# Substitutions in a minibinder against a ketosteroid isomerase-like protein

The target was a ketosteroid isomerase-like protein from Actinophytocola, possibly a single domain of it. The site lay mainly along β-strands, bordered by loops and a helical stretch.

Target sequence: MRAHFRPTGEGPRLDRTVEDITVHETTDPEVIVAEFSYLGTVVETGESFTQPAIFVLHVRDGEIVRSRDYFDHVTGAAIRGRLDDLVAAVNARRP

Starting 64-residue minibinder: MIEYYFLSKSGLNRKAYEKAKAKVKALTGGKEPKTRKEIALVIKYFIKELAKINSDEYFLALLA

Modelled complex:
Amino acid sequence: MRAHFRPTGEGPRLDRTVEDITVHETTDPEVIVAEFSYLGTVVETGESFTQPAIFVLHVRDGEIVRSRDYFDHVTGAAIRGRLDDLVAAVNARRP
Amino acid sequence: MIEYYFLSKSGLNRKAYEKAKAKVKALTGGKEPKTRKEIALVIKYFIKELAKINSDEYFLALLA
Repeated sequence: MRAHFRPTGEGPRLDRTVEDITVHETTDPEVIVAEFSYLGTVVETGESFTQPAIFVLHVRDGEIVRSRDYFDHVTGAAIRGRLDDLVAAVNARRP
Repeated sequence: MIEYYFLSKSGLNRKAYEKAKAKVKALTGGKEPKTRKEIALVIKYFIKELAKINSDEYFLALLA
């Protein structure tokens, strides 16, 4: 019987796509900035979400050699039911 | 809470990037993407492929 078991830390299933992809060239020939949003629904609840993101990418010889990925982590935690975990992690890092 | 992510660390991210390069290569008559405009297009397709990956990797890294 599985009625009492759901693994802690497993997020809900997300049905998502990407919208509004804008790719910016920069004055550095290796550096590209991409803005986009994940759009989707939480499968189990039907809730809609939008999660914006920015990648700062260094591309050399056709390869990504460095990436800094910036996300709306609050939305990311909320759609996964992990807001309490996010708050706890932030609080654990405060002086 | 700003995260960074090394794209070369994940097999799934690597596969997504290779699919994106192959897509652009097909659109350009079989030539490897090289120009800034071609690379920008690779990045666009890469992000589309990443959207298909249901991974908690970024969130778990944030909690670590």

All structures were computed, and each change in binding is a model's judgement of the interface, not a measurement. Each step modified the best design so far. Residues belong to the binder unless labelled as the target's.

## Step 1: Arg14→Ser, Ile43→Val, Ile47→Ala, Tyr58→Phe

On helix 2, Ile43 touched target Ile32, Leu57 and Ile64, and Ile47 sat among target Val18, Ile21, Phe36 and Phe55. Tyr58 hydrogen-bonded to target Asp69; Arg14 had no lasting partner. The predicted effect was strongly negative. No reliable pose emerged, perhaps because shrinking both isoleucines left a hydrophobic surface underfilled.

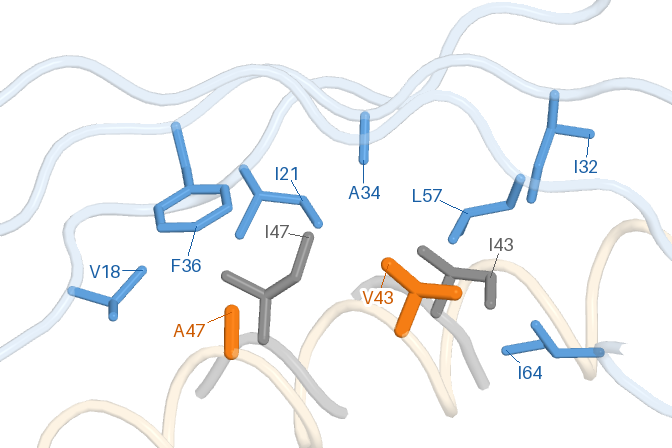
Ile47→Ala and Ile43→Val near target Ile32, Phe36 and Leu57, with old side chains gray, new ones orange and target residues blue. Here and below, any dashes link polar atoms that lie close in one sampled model; only those that persist from model to model count as bonds in the text.

## Step 2: Glu3→Asn, Glu18→Asp, Phe59→Tyr, Ala64→Gln

Glu3 and Ala64 made backbone hydrogen bonds to target Asp69 and Arg93, respectively. Glu18 lay near target Glu63, and Phe59 against target Ala77, Arg80 and Arg82. Predicted binding was essentially unchanged, and nothing was kept. Tyr59 held the same neighbours, suggesting room for its hydroxyl.

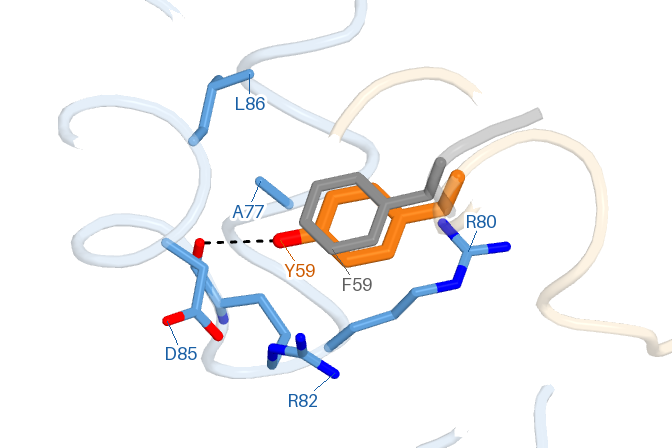
Phe59→Tyr beside target Ala77, Arg80 and Arg82.

## Step 3: Leu7→Lys, Arg14→Tyr, Thr28→Ser, Leu41→Glu

Of these, only Leu7 reached the site, grazing target Ile64. The predicted effect was neutral, so the starting design stayed. Tyr14 brushed target Glu63 and the others found no partner, suggesting peripheral positions in this pose.

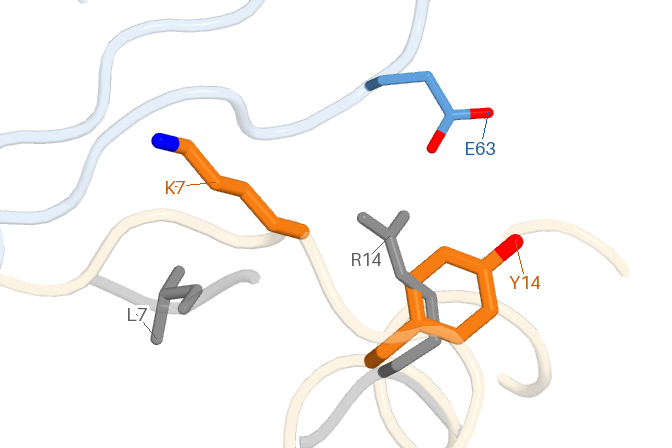
Leu7→Lys and Arg14→Tyr with target Glu63, the old binder overlaid on the new pose.

## Step 4: Ile47→Glu, Tyr58→Gln, Leu62→Lys

Ile47 occupied its hydrophobic patch, while helix 3 set Tyr58 against target Asp69 and Phe71, and Leu62 against target His73 and Leu86. This variant was expected to be a much weaker binder. It could not be placed confidently; burying a charge at position 47 was a plausible cause.

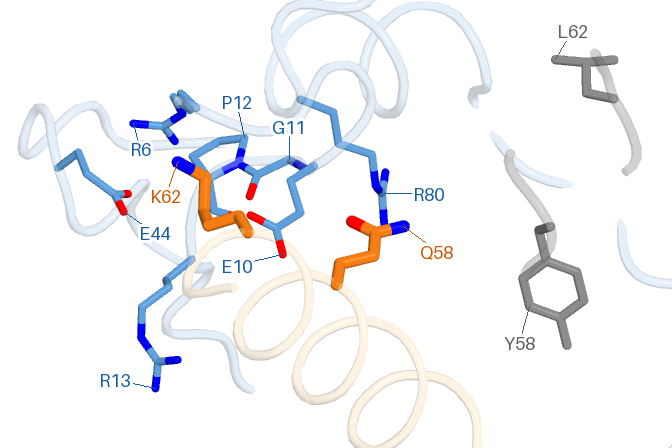
Tyr58→Gln and Leu62→Lys overlaid on the earlier pose, with target Pro12, Arg13 and Arg80.

## Step 5: Glu3→Met, Lys44→Gln, Leu50→Phe, Leu62→Arg

Glu3, Lys44 and Leu50 met target Asp69, Ile21 and Phe55, respectively; Leu62 reached target His73, Leu86 and Arg93. The substitutions were predicted to impair binding. Met3 moved to target Arg66, and Arg62 retained only target His73. Losing leucine's nonpolar packing may have contributed.

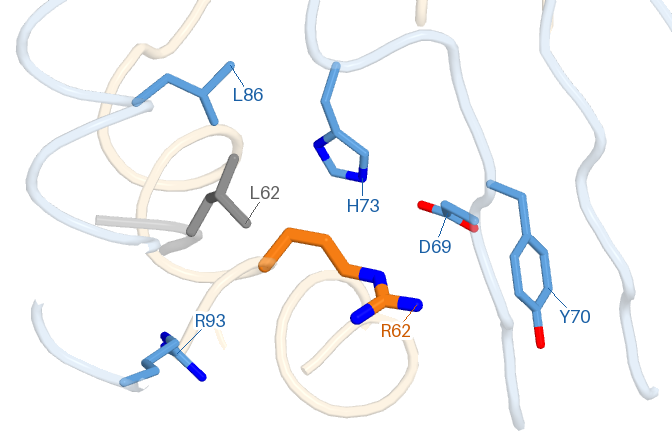
Leu62→Arg with target His73, Leu86 and Arg93.

## Step 6: Glu3→His, Tyr5→His, Phe59→Ile

Glu3 paired with target Asp69, Tyr5 skimmed the same strand, and Phe59 leaned on target Ala77, Arg80 and Arg82. Predicted binding hardly moved, and the starting design remained. The histidines made only glancing contacts, while Ile59 exchanged target Arg80 for target Gly76, so a ring seemed dispensable there.

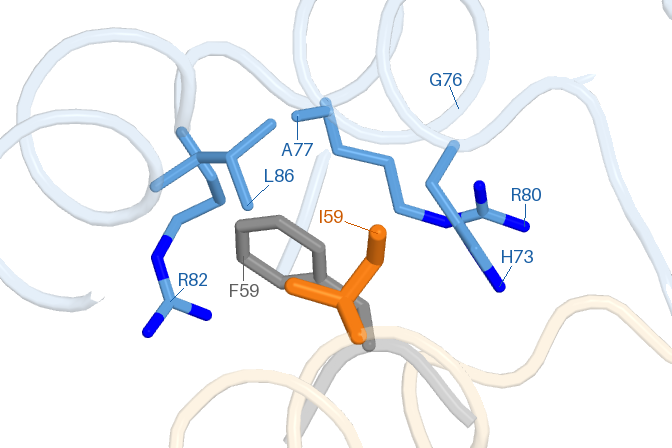
Phe59→Ile among target Gly76, Ala77, Arg80 and Arg82.

## Step 7: Asn13→Lys, Asn54→Asp, Tyr58→Glu, Leu60→Glu

Asn13 had no partner, Asn54 grazed target Arg13 and Leu14, Tyr58 bonded to target Asp69, and Leu60 brushed target Arg82. The predicted effect was positive, making this the best design so far.

Lys13 formed a salt bridge with target Asp69, and Glu60 another with target Arg82. Ile2, Tyr4 and Phe6 also gained packing. Together these probably outweighed placing Glu58 near the like-charged target Asp69.

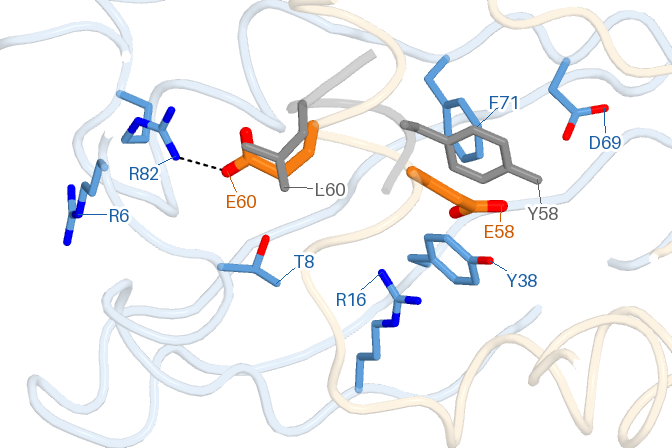
Tyr58→Glu and Leu60→Glu with target Asp69, Phe71 and Arg82.

## Step 8: Ile2→Val, Glu58→Gln, Glu60→Asp, Ala64→Pro

Ile2 rested on target Phe71 and His73, Glu58 on target Phe71. Glu60 paired with target Arg82, Ala64 with target Arg93. A weaker binder was expected. Although Gln58 hydrogen-bonded to target Gln51, Val2 kept only its backbone bond, and Asp60 and Pro64 disengaged. Shorter side chains and proline's missing amide hydrogen could explain this.

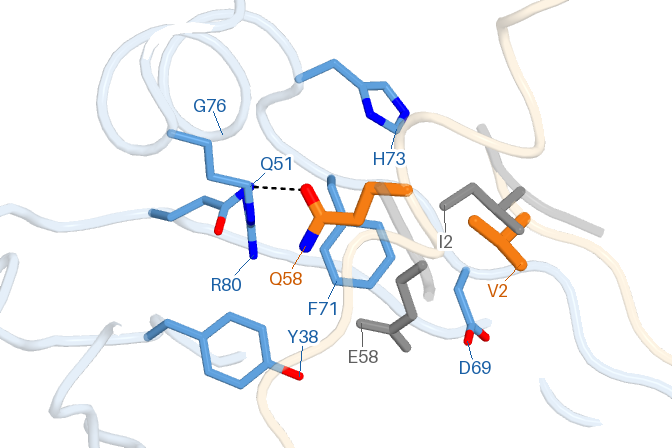
Ile2→Val and Glu58→Gln near target Gln51, Phe71 and His73.

## Step 9: Met1→Gln, Tyr4→Phe, Ala40→Asn, Phe46→Glu

Met1 lay on target Arg68 and Tyr70, and Tyr4 paired with target Ser67. Ala40 and Phe46 touched target Val23 and Ile64, respectively. The predicted effect was negative. Asn40 gained a hydrogen bond to target Glu25, but the other three largely let go, suggesting that it could not replace their packing and strand pairing.

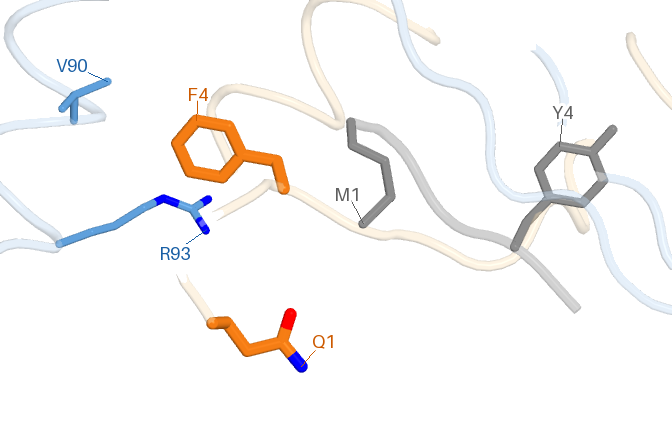
Tyr4→Phe and Met1→Gln with target Val90 and Arg93, the old binder overlaid on the new pose.

## Step 10: Tyr4→Phe, Arg14→Tyr, Arg36→Leu

Tyr4 touched target Ile64 and Ser67, and Arg14 now paired with target Glu63. Arg36 bridged to target Glu25 and bonded to the backbone of target Thr26, Asp28 and Val31. This set was predicted to impair binding. Leu36 rested on target Glu25 and Ile32, but both arginines' polar contacts vanished, a likely cost.

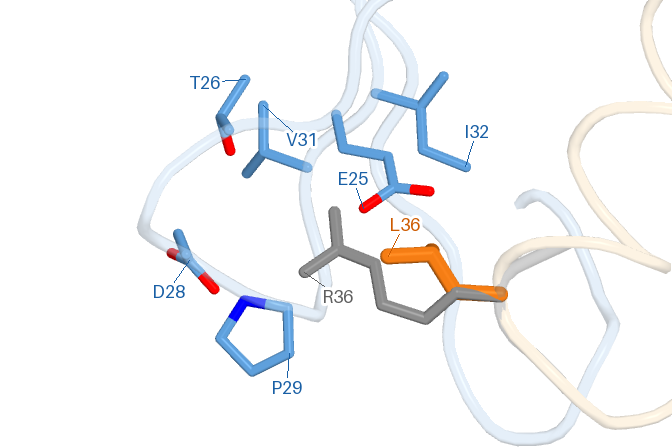
Arg36→Leu beside target Glu25, Thr26 and Ile32.

## Step 11: Tyr5→Trp, Phe6→Tyr, Ile47→Tyr

Tyr5 and Phe6 lay along target Arg66 and Val65, with Ile47 in its hydrophobic patch. The variant was expected to be a weaker binder. Tyr47 reached target Ala34 and Leu57 but left target Val18, and Trp5 lost a backbone bond. The ring at 47 may have crowded helix 2's packing.

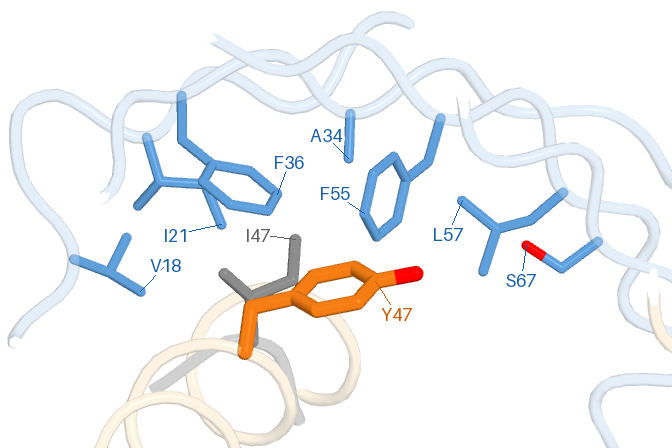
Ile47→Tyr among target Ala34, Phe36, Phe55 and Leu57.

## Step 12: Tyr4→Phe, Arg36→Leu, Glu38→Asp

Tyr4 paired with target Ser67 and Arg36 with target Glu25; Glu38 had no partner. The effect on binding was predicted to be negative. Leu36 made no polar contacts, and Phe4 loosened from the strand. Either could have been responsible, since they also came together in step 10.

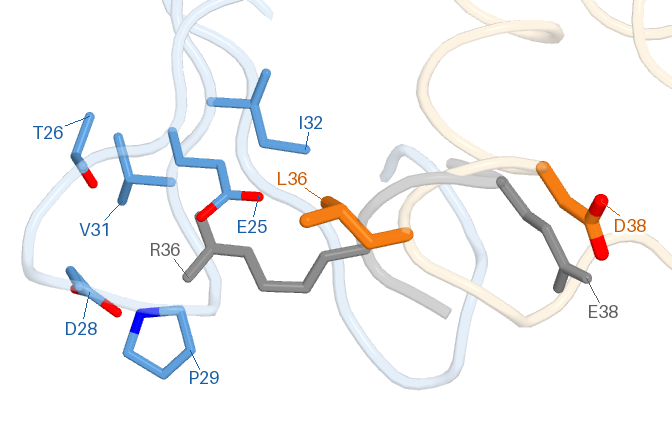
Arg36→Leu and Glu38→Asp with target Glu25, Thr26 and Pro29.

## Step 13: Lys13→Gln, Tyr17→Ala, Glu60→Thr

Lys13 and Glu60 bridged to target Asp69 and Arg82. Tyr17, on helix 1, covered target Ile64 and bonded to target Gly62's backbone. These substitutions were predicted to impair binding. Gln13 hydrogen-bonded to target Asp69, but Ala17 and Thr60 lost contact and the pose shifted, possibly because several anchors weakened together.

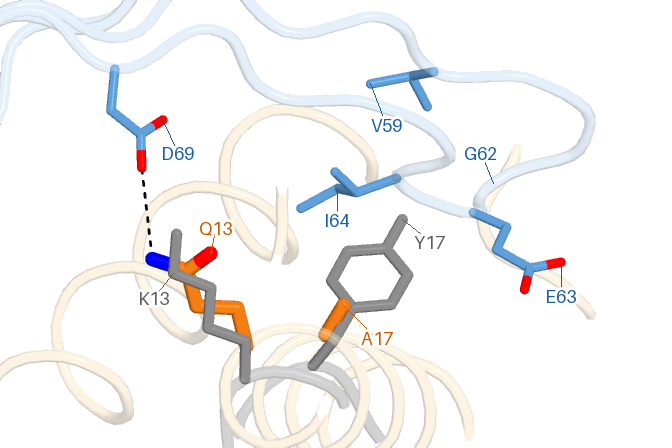
Tyr17→Ala and Lys13→Gln with target Gly62, Ile64 and Asp69.

## Step 14: Tyr5→Phe, Asp54→Ala, Glu60→Leu

Tyr5 paired with target Arg66, loop residue Asp54 skimmed target Arg13 and Leu14, and Glu60 bridged to target Arg82. The combination was predicted to improve binding and became the best design so far.

Phe5 stayed against target Arg66, Ala54 made a backbone hydrogen bond to target Arg16, and Leu60 settled on target Phe5 and Leu14. Hydrophobic burial may have repaid the lost salt bridge. Leu60 had made little contact in the starting design, so its value probably depended on the surrounding substitutions.

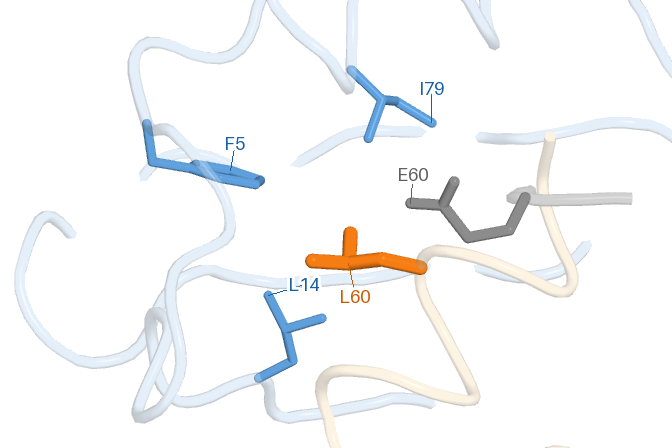
Glu60→Leu with target Phe5, Leu14 and Ile79, the old binder overlaid on the new pose.

## Step 15: Ile39→Trp, Phe46→Ser, Ala54→Glu

Ile39 fitted against target Ile32 and Val59, Phe46 covered target Ile64, and Ala54 bonded to target Arg16. A far weaker binder was expected. In a shifted pose, Trp39 spread toward target Glu63 and Ile64, Ser46 lost contact, and Glu54 lacked the backbone bond. Helix 2 probably no longer matched the surface.

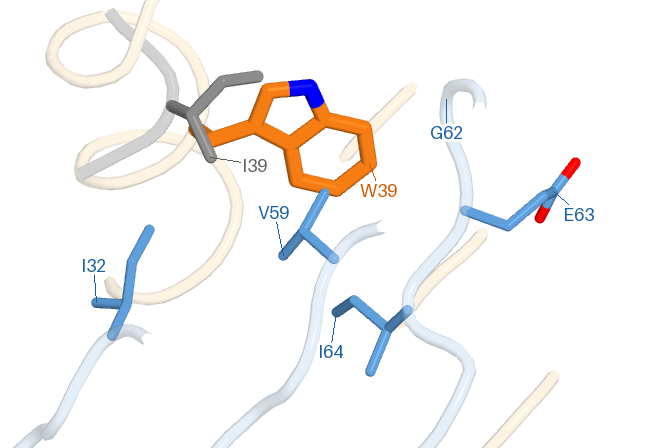
Ile39→Trp with target Ile32, Val59 and Ile64.

## Step 16: Glu3→Asp, Leu7→Val, Phe59→Leu, Leu60→Arg

Glu3 bridged to target Arg66 and Arg68, and Leu7 touched target Ile64. Phe59 now nestled among target Leu14, Arg16, Tyr38 and Phe49, with Leu60 on target Phe5 and Leu14. The predicted effect was sharply negative. The pose changed, Leu59 moved to target Ala77, Arg80 and Arg82, and Val7 and Arg60 disengaged. Helix 3 had apparently lost its hydrophobic footing.

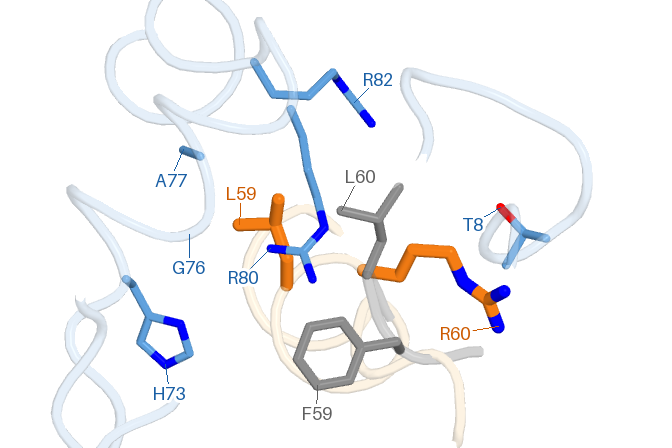
Phe59→Leu and Leu60→Arg with target Ala77, Arg80 and Arg82, the old binder overlaid on the new pose.

## Step 17: Met1→Lys, Glu3→Asp, Tyr17→Asp, Lys37→Glu

Met1 and Glu3 both engaged target Arg68, Tyr17 covered target Gly62 and Ile64, and Lys37 grazed target Glu25. The set was predicted to impair binding. Lys1, Asp3 and Glu37 found no partners, strand pairing frayed, and Asp17 approached target Glu63. Lost packing and charge repulsion may both have mattered.

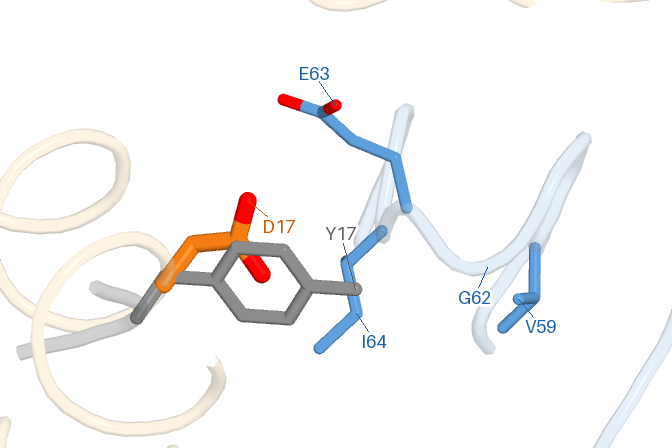
Tyr17→Asp near target Gly62, Glu63 and Ile64.

## Step 18: Ile47→Trp, Asp56→Tyr, Leu62→Thr

Ile47 contacted target Phe36, Tyr38 and Phe55, Asp56 bridged to target Arg16, and Leu62 touched target Tyr38. This variant was expected to be a much weaker binder. Without a trustworthy pose the cause was unclear, though an oversized tryptophan and a lost salt bridge were candidates.

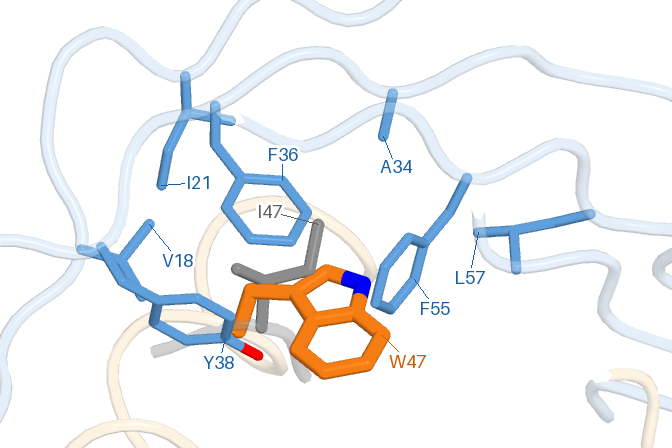
Ile47→Trp among target Phe36, Tyr38 and Phe55.

## The overall best design

The best design came from step 14 and built on step 7. It was predicted to bind far more strongly than the start, with a confidently modelled interface. Its net substitutions were Tyr5→Phe, Asn13→Lys, Asn54→Ala and Tyr58→Glu.

Final sequence: MIEYFFLSKSGLKRKAYEKAKAKVKALTGGKEPKTRKEIALVIKYFIKELAKIASDEEFLALLA

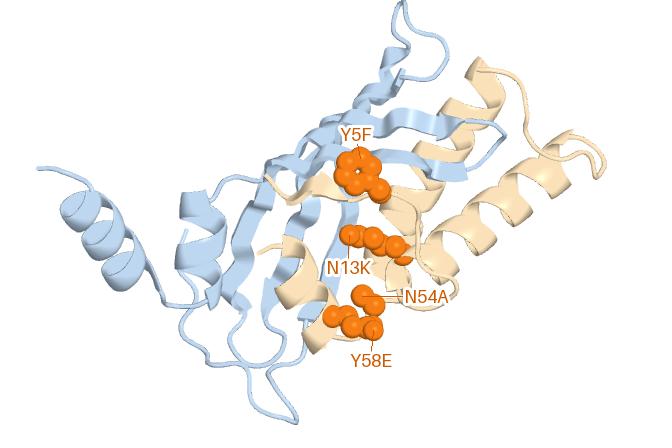
The final complex, target pale blue and binder pale orange, with side chains that differ from the start as orange spheres.

## What this target wants from a binder

Substitutions always came in groups, so individual preferences are inferences. The predictions favored a closely fitted hydrophobic face on helix 2: isoleucines at 39, 43 and 47 against target Ile32, Phe36, Phe55 and Leu57, plus Phe46 on target Ile64. Every variant making position 47 smaller, charged or aromatic fared worse.

They also favored an N-terminal strand paired with target Val65, Ser67 and Asp69, supported by nonpolar Met1 and by Glu3 between target Arg66 and Arg68. Aromatic Tyr17 suited target Gly62 and Ile64, and basic Arg36 suited the region around target Glu25. Toward the C-terminus, small Ala54 and acidic Asp56 engaged target Arg16, while hydrophobic Phe59 and Leu60 covered target Leu14 and its neighbours.

The predictions argued against tryptophan at 39 or 47, stripping the rings from 17 or 46, and putting charges where the final pose relied on nonpolar packing.